# A nanobody against a LuxR-family regulator

The target is a LuxR-family bacterial regulatory protein from Enterobacteriaceae, possibly a single domain of it.

Target sequence: MLKIKNDYFTLSVDLSSGRLTRKEKEIIRLLLAGYDAMTVSILTERSVKTVSTQKLSAYKKLGVKSDLTLFPVLIKRWGMQVSCHTQPLISGRPADAGSDLTHESGQ

Starting nanobody (VHH), 124 residues: QVQLQESGGGLVQAGGSLRLSCAASGRTFSLYVIGWFRQAPGKEREFVATVRLDNGSTVYADFVKGRFTLSRDNAKNMVYLQMNSLKPEDTAVYYCGALSKSRYRGGFGTFDYWGQGTQVTVSS

Computed backbone of the complex, before any changes:
């Protein structure tokens, strides 16, 4: 079970039947967390070329044809679950911190 | 400029728990990623758990397998690593590391900031 959590939602998907290697699964996990190839390269201490090769190999095994289709394919074909975190109502807009308002121009 | 200071390492029996802390100071709002890394003797450093500071996305290395939990207290500029069910294989120096938002201007191949490290030793 692959799981990604951020401030807004949790993603959960079982990719075991895709026969991904450990390194390929790691790449997919980092991509789903929103890291770009440079950051993935830094985190995994692999070249950007190696990261790209492992990504494309994983995509082939998952039936993903492009970066833009990663999420749709995981949702539709692999049953990725998206669990949204509860948000308060927005009537009291979070951006009206008093200090930020002192920098408004033209007022 | 950012400074990182780790604490919480020590000697623990297999199956035990430790909580590591990373205190960040300086221009911490300039950071993109902060997290935990480890290096055992004779091995390359490897990431353990990281968080993107802009959206809270947290990623764990596969070997963690649910045993470790990264958490943060933004008000105190603290990042924690709760390590449970420790194994002798977890013995390493644990480092807090951070990558700045400006990594494209000069950050090749590694994170921009590192702490001094804290030793974790797990006996069998």
């Amino acid at each position: 079970m692959l799981k990604i959590k951020n401030d807004y939602f949790t993603l959960s998907v079982d990719l075991s039947s895709g026969r991904l290697t450990r390194k390929e699964k790691e790449i997919i996990r980092l991509l789903l967390a929103g890291y770009d190839a440079m950051t993935v390269s830094i985190l995994t201490e692999r070249s950007v070329k190696t990261v790209s090769t492992q990504k494309l190999s994983a995509y082939k095994k998952l039936g993903v044809k492009s970066d833009l289709t990663l999420f749709p394919v995981l949702i539709k074909r692999w049953g990725m679950q998206v669990s949204c975190h509860t948000q308060p109502l927005i009537s009291g807009r979070p951006a009206d911190a008093g200090s930020d308002l002192t920098h408004e121009s033209g007022q | 400029q950012v400074q990182l200071q780790e604490s919480g390492g020590g000697l623990v029996q297999a199956g035990g728990s430790l909580r590591l802390s990373c205190a960040a100071s300086g221009r911490t709002f300039s950071l993109y990623v902060i997290g935990w890394f480890r290096q055992a003797p004779g091995k390359e450093r490897e990431f353990v758990a990281t968080v993107r500071l802009d959206n809270g996305s947290t990623v764990y290395a596969d070997f963690v397998k649910g045993r470790f939990t990264l958490s943060r207290d933004n008000a105190k500029n603290m990042v924690y690593l709760q390590m449970n069910s420790l194994k002798p294989e977890d013995t390493a120096v644990y480092y807090c590391g951070a990558l700045s938002k400006s990594r494209y201007r000069g950050g090749f191949g590694t994170f921009d900031y590192w702490g001094q490290g804290t030793q974790v030793t797990v006996s069998s």

## The site

The site spans a strand and loop at target residues 4–8, and a largely helical stretch at residues 22–45 that includes a loop carrying Tyr35. Numbering is sequential along each chain rather than by an antibody scheme. Target residues are marked as such, and all others are the nanobody's.

All structures and effects here come from comparing computed models, not from measurement. Each candidate is built from and compared with the reference, the best design so far, which is initially the starting sequence.

## Around target Ala33 and Tyr35

Val33 in CDR1 only grazes target Tyr35 and Thr39. What does a negative charge, V33D, do there?

Result: Predicted affinity is about the same, and the reference stays. Asp33 packs against target Tyr35 and Ser57 gains a hydrogen bond to target Asn6, with no net benefit.

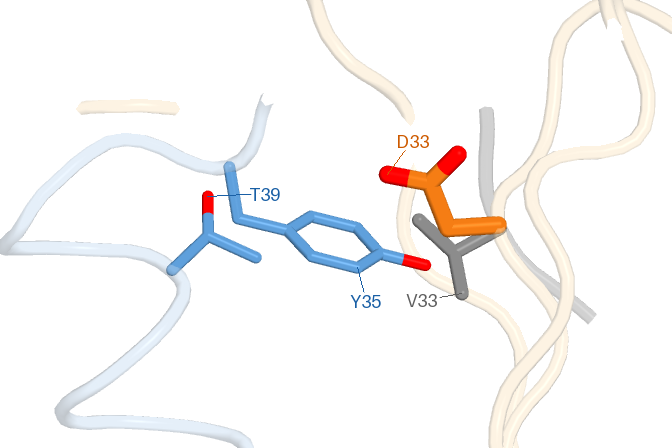
V33D beside target Tyr35 and Thr39, with the old side chain gray, the new one orange and target residues blue. Each close-up shows one of several predicted models, with close polar atoms joined by dashes; the text counts only contacts that most of the models share.

In CDR2, Arg52 hydrogen-bonds to the backbone of target Gly34 and rests on target Tyr35. Val51 skims that tyrosine, and Gly56 skims target residues 5–7. How does V33A, V51Y, R52L and G56Q fare as a set?

Result: The calculation strongly disfavors it and finds no reliable binding position. Leucine cannot make arginine's side-chain hydrogen bonds, one possible cause among the four changes.

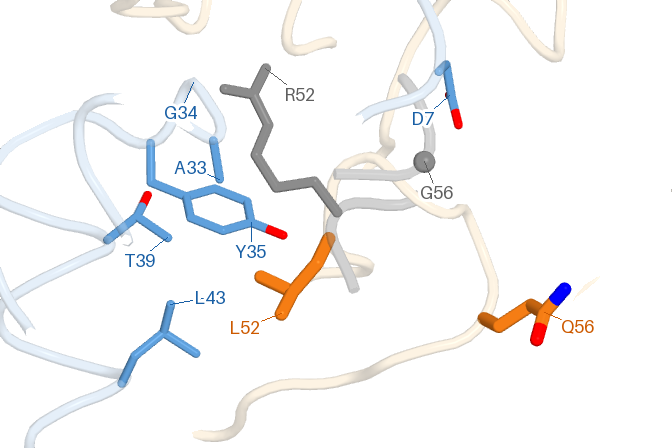
R52L and G56Q near target Asp7, Gly34 and Tyr35.

Ser57 in CDR2 packs on target Ala33 and hydrogen-bonds to its backbone, while Phe111 in CDR3 lies against target Ile42 and Leu43. What if R52I, on the Tyr35 side of the target, accompanies S57Y and F111W?

Result: The candidate ranks far lower, with its placement uncertain. The arginine's bond is forfeited, and the larger rings may crowd the interface.

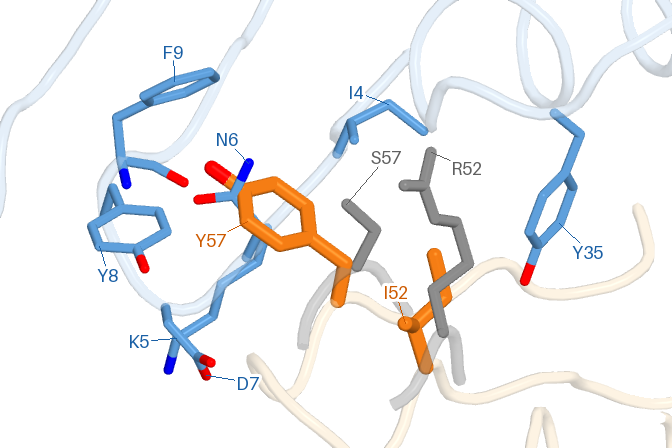
S57Y and R52I laid onto the reference pose, near target residues 4–9 and Tyr35.

Gly56 and Ser57 sit between target Asp7 and Ala33. What happens with G56E and S57D, plus V33T beside target Tyr35?

Result: The predicted effect is strongly negative, and no dependable complex emerges. The two new carboxylates may repel target Asp7 and nearby backbone oxygens.

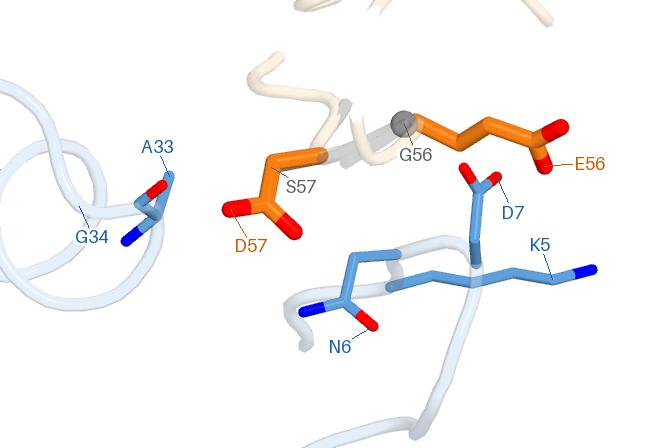
S57D and G56E laid onto the reference pose, near target Asp7, Ala33 and Gly34.

## CDR3 and the flanks of CDR2

Val59 in CDR2 packs against target Arg29 and Leu30. In CDR3, Leu99 meets target Ile42 and Tyr104 brushes target Asp36. Where do V59P, L99G and Y104F lead?

Result: Predicted affinity is lower, and the pose is unresolved. Glycine removes a hydrophobic side chain, and proline may distort the CDR2 strand.

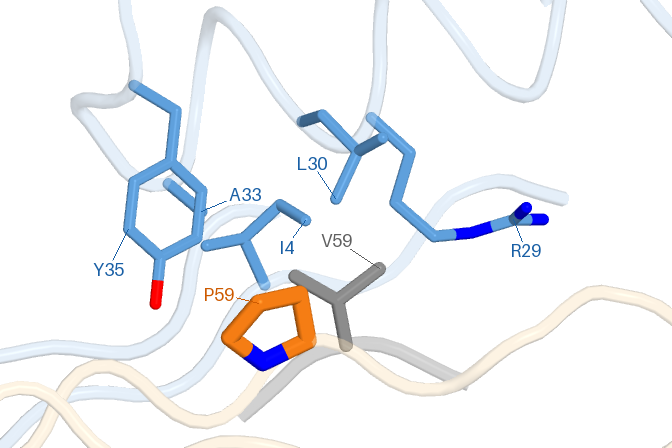
V59P near target Arg29, Leu30 and Ala33.

Gly56, Tyr104 and Gly109 make only glancing contacts, the last with target Ile42, whereas Ser57 sits against target Ala33. What of G56S, S57R, Y104H and G109A?

Result: This combination is computed to be unfavorable and has no clear docking position. Arginine may be too bulky at 57, though its effect is not isolated.

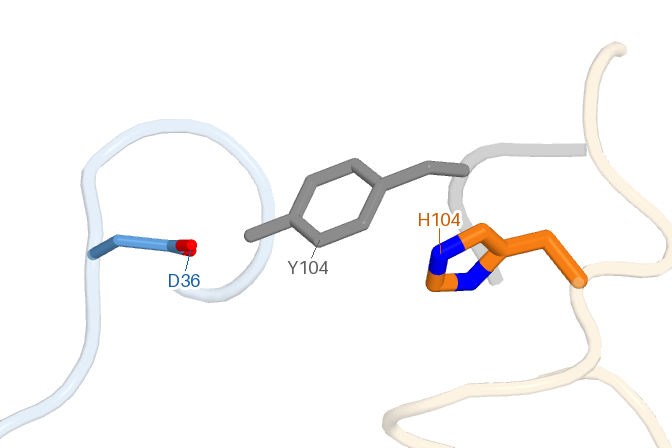
Y104H laid onto the reference pose, beside target Asp36.

Arg103 in CDR3 has no lasting contact, unlike Arg52 at target Tyr35 and Leu99 at target Ile42. How do R52F, L99E and R103W compare?

Result: They rank much lower, without a trustworthy pose. Phenylalanine gives up a hydrogen bond, and glutamate is probably a poor partner for isoleucine.

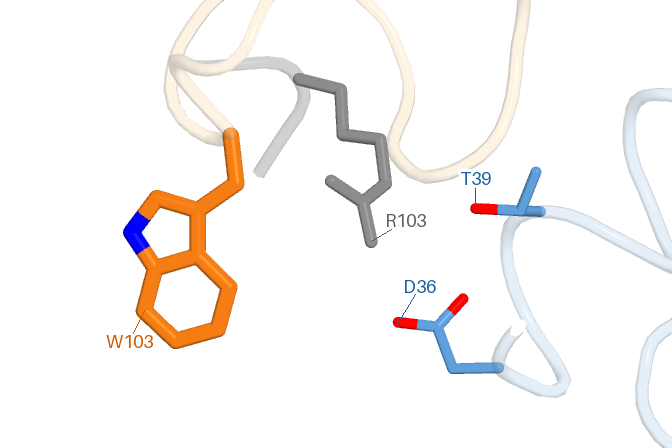
R103W laid onto the reference pose, near target Asp36 and Thr39.

Asn55 in CDR2 shares a backbone hydrogen bond with target Asp7. What follows from N55R, together with V33R, R103H and Y104R at positions with little or no contact?

Result: Predicted affinity falls sharply, and the nanobody cannot be placed with confidence. Three new arginines may add too much bulk or charge.

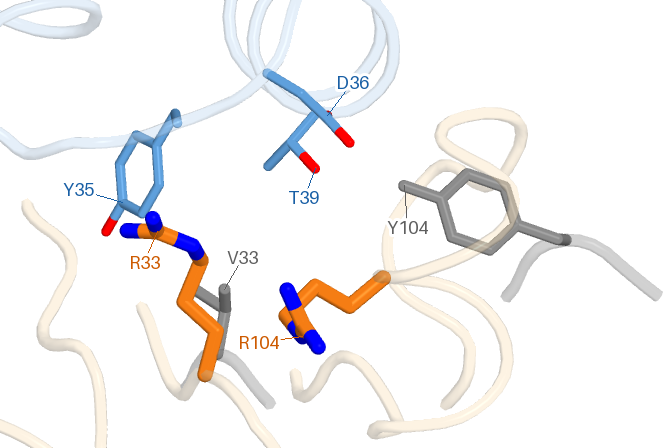
V33R and Y104R laid onto the reference pose, near target Tyr35, Asp36 and Thr39.

## Target Ile42 and the middle of CDR2

Phe111 covers target Ile42 and Leu43. What does F111I do alone?

Result: The calculation favors it, and it becomes the reference. Ile111 keeps the contact with target Ile42 but not Leu43. A compact branched side chain may fit this hydrophobic patch better, despite touching less of it.

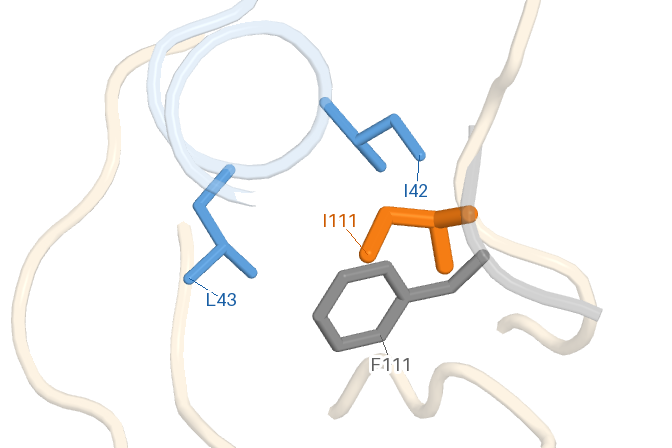
F111I against target Ile42 and Leu43.

Arg52 now hydrogen-bonds to the backbone of target Ala33 and Gly34, and its own backbone bonds to target Tyr35. What comes of R52L, with G56R near target Asp7 and L99F at target Ile42?

Result: The set is computed to be highly unfavorable, with no settled pose. Losing the arginine's hydrogen bonds is again a plausible contributor.

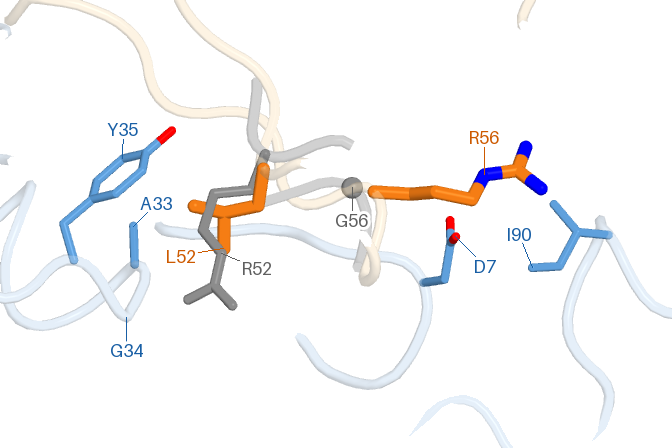
R52L and G56R near target Asp7, Ala33, Gly34 and Tyr35.

Tyr32 in CDR1 packs on target Tyr35, and Ser57 now bonds to target Asn6 while touching target Ala33. Leu99 and, faintly, Thr110 meet target Ile42. How do Y32S, S57I, L99V and T110Y rank?

Result: Far lower, and the binding position is uncertain. Shortening residues 32 and 99 may weaken packing, while isoleucine may crowd position 57.

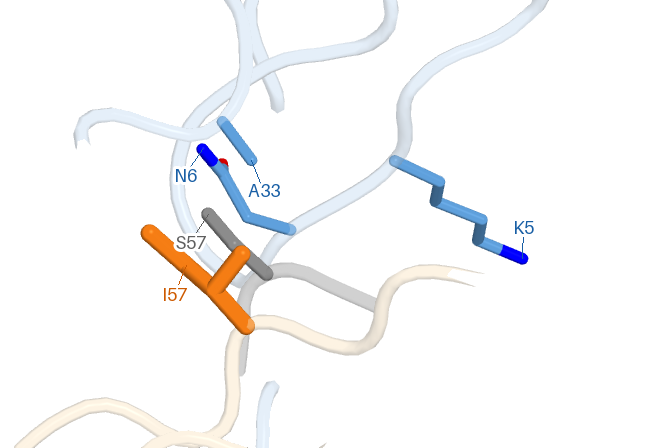
S57I near target Lys5, Asn6 and Ala33.

Asn55 now also packs against target Tyr8, while Arg52 and Ser57 flank target Ala33 and Leu99 rests on target Ile42. What is the effect of R52Y, N55T, S57K and L99M?

Result: A large negative effect is predicted, with no credible complex. Losing Arg52 or lengthening residue 57 could each be responsible.

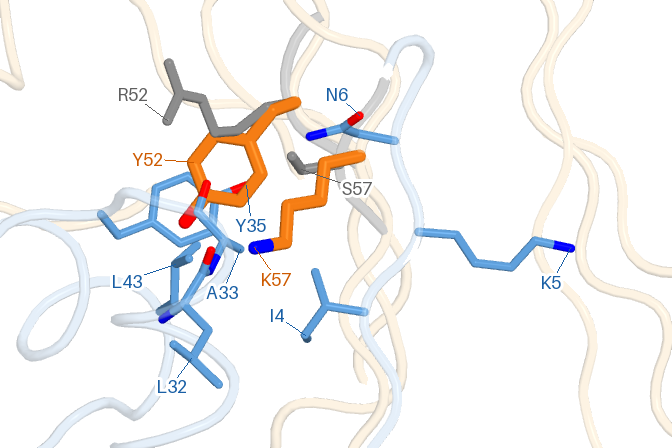
R52Y and S57K laid onto the reference pose, near target Asn6, Ala33 and Tyr35.

## The CDR2 turn and the rim

Asn55 meets target Asp7 and Tyr8, Ser57 meets target Asn6 and Ala33, and Lys101 in CDR3 has no regular partner. What do N55D, S57A and K101R bring?

Result: Predicted affinity is higher, and all three enter the reference. Asp55 keeps asparagine's contacts, and Arg101 remains unpaired. Ala57 loses the bond to target Asn6, still packs on target Ala33, and bonds through its backbone to target Tyr35. A small side chain may seat the loop better, but no single change can be credited.

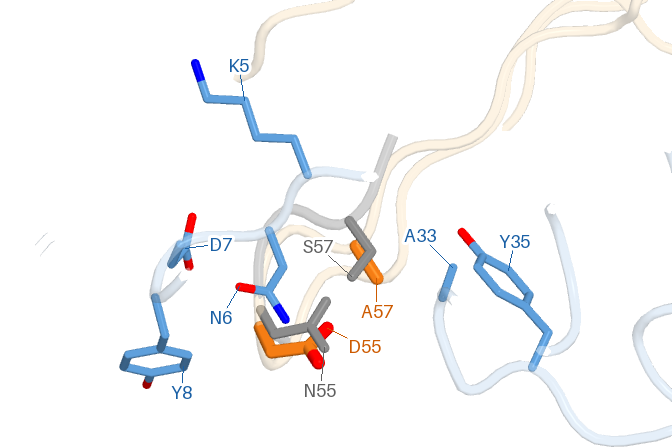
S57A and N55D near target Asn6, Asp7, Tyr8, Ala33 and Tyr35.

Arg52 grips target residues 33–35 and Asp55 meets target Asp7 and Tyr8, while Val51 and Gly109 lightly touch target Tyr35 and Ile42, respectively. What about V51F, R52H, D55I and G109V?

Result: The candidate is strongly disfavored by the calculation. Ile55 keeps its contacts, Val109 packs on target Ile42, and Thr50 gains a bond to target Tyr35. However, His52 loses the bonds to target Ala33 and Gly34, and Arg72 loses its salt bridge to target Asp7. These losses probably outweigh the gains.

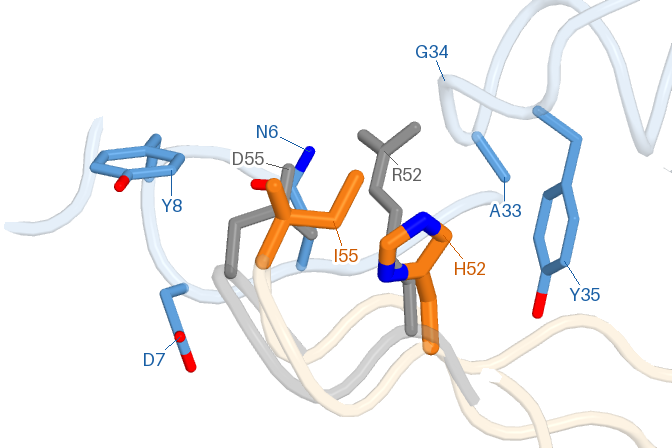
R52H and D55I near target Asp7, Tyr8, Ala33, Gly34 and Tyr35.

Gly109 lies just at the edge of target Ile42. What does G109R do by itself?

Result: The predicted effect is neutral, so the change is not kept. Arg109 packs against the isoleucine, suggesting that this rim has room but little to offer.

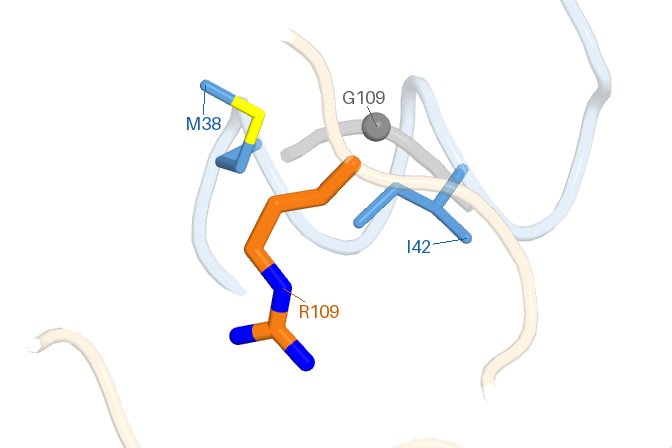
G109R near target Met38 and Ile42.

Phe29 in CDR1 and Gly107 in CDR3 have no persistent contacts, while Asp54 grazes target Asp7 and Phe108 grazes target Ile42. How do F29S, D54S, G107S and F108Y fare?

Result: They rank higher and are carried forward. None of the new residues steadily touches the target, and Arg52 loses its bonds to target Gly34 and Tyr35, so contacts do not explain the gain. Removing a negative charge near target Asp7 might help.

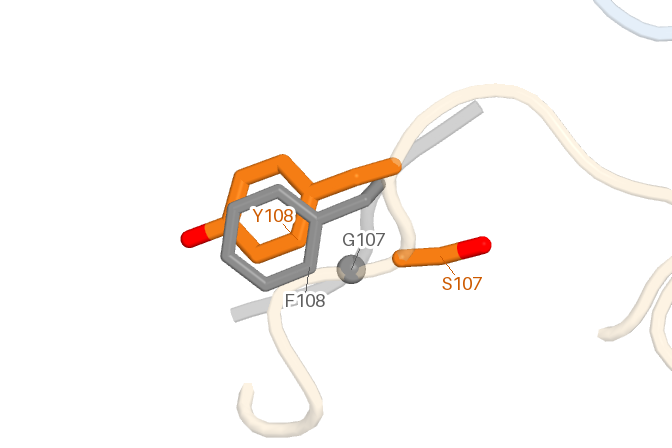
F108Y and G107S, with no target residue close enough to draw.

Asp55 and Thr58 form backbone hydrogen bonds with target Asp7 and Lys5, with Gly56 between them, and Val33 now packs on target Tyr35. What happens with V33M, D55V, G56A and T58D?

Result: Predicted affinity is much lower. Met33 also reaches target Leu43 and Arg52 regains its two bonds, but the backbone bonds at 55 and 58 disappear, as does Asp62's packing on target Arg22. The changes may reshape the turn and pull it from the target strand.

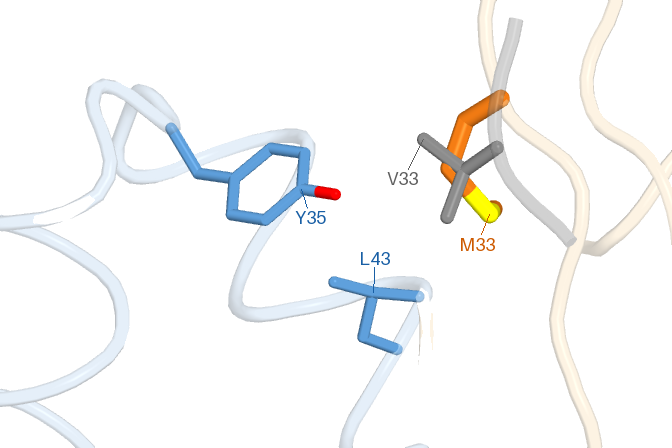
V33M against target Tyr35 and Leu43.

Thr50 in CDR2 skims target Leu30 and Leu43, Tyr32 lies on target Tyr35, and Leu99 on target Ile42. Where do Y32N, T50R and L99G leave the design?

Result: The calculation heavily disfavors them and yields no firm pose. Two packing side chains are lost, and a charge beside leucines is probably costly.

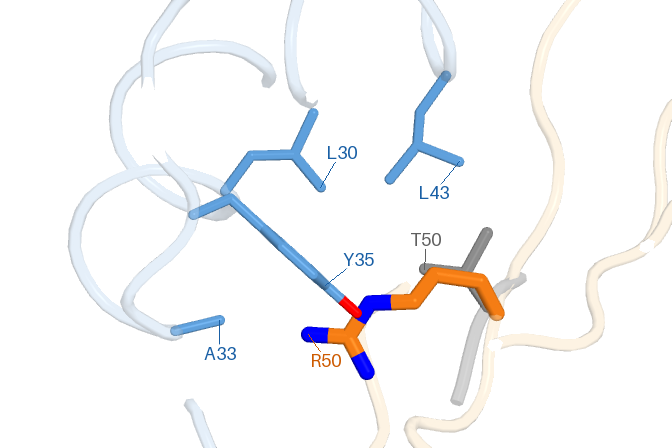
T50R laid onto the reference pose, near target Leu30, Tyr35 and Leu43.

## The whole interface

The best design carries F29S, D54S, N55D, S57A, K101R, G107S, F108Y and F111I. It ranks far higher than the start, and its interface is predicted with confidence.

Final sequence: QVQLQESGGGLVQAGGSLRLSCAASGRTSSLYVIGWFRQAPGKEREFVATVRLSDGATVYADFVKGRFTLSRDNAKNMVYLQMNSLKPEDTAVYYCGALSRSRYRGSYGTIDYWGQGTQVTVSS

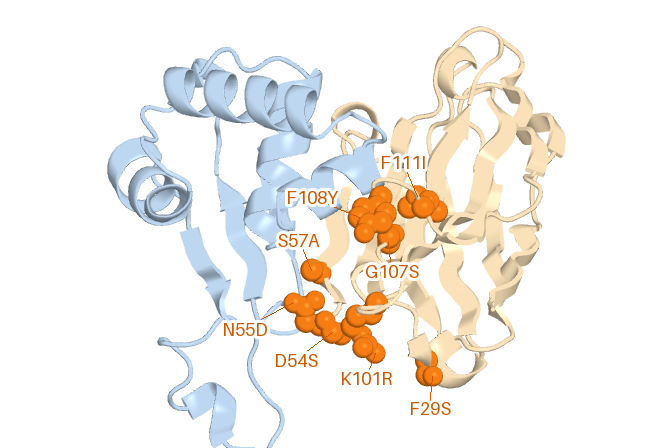
The final complex, with the target pale blue, the nanobody pale orange and the changed side chains as orange spheres.

The predictions favor a CDR2 whose backbone pairs with target Lys5 and Asp7, with Asp55, Gly56, Thr58 and a small residue at 57. They also favor Arg52, which bonds to the backbone of target Ala33 and joins Tyr32 and Val33 around target Tyr35. Every candidate replacing it ranks far lower, although each carries other changes.

At target Ile42, they favor medium aliphatic side chains, Leu99 and Ile111, the latter being the only gain traced to a single change. The modelled interface also rests on Val59 against target Arg29 and Leu30, and on framework residues that were never varied. Phe37 and Phe47 pack on the target helices, Asp62 forms salt bridges with target Lys25 and Arg29, and Arg45 pairs with target Glu45.

The calculations argue against combinations that replace Arg52, Gly56 or Leu99, put bulk or charge at 57, or break the backbone pairing. Extra contact at 33 or 109 alone brings no predicted gain.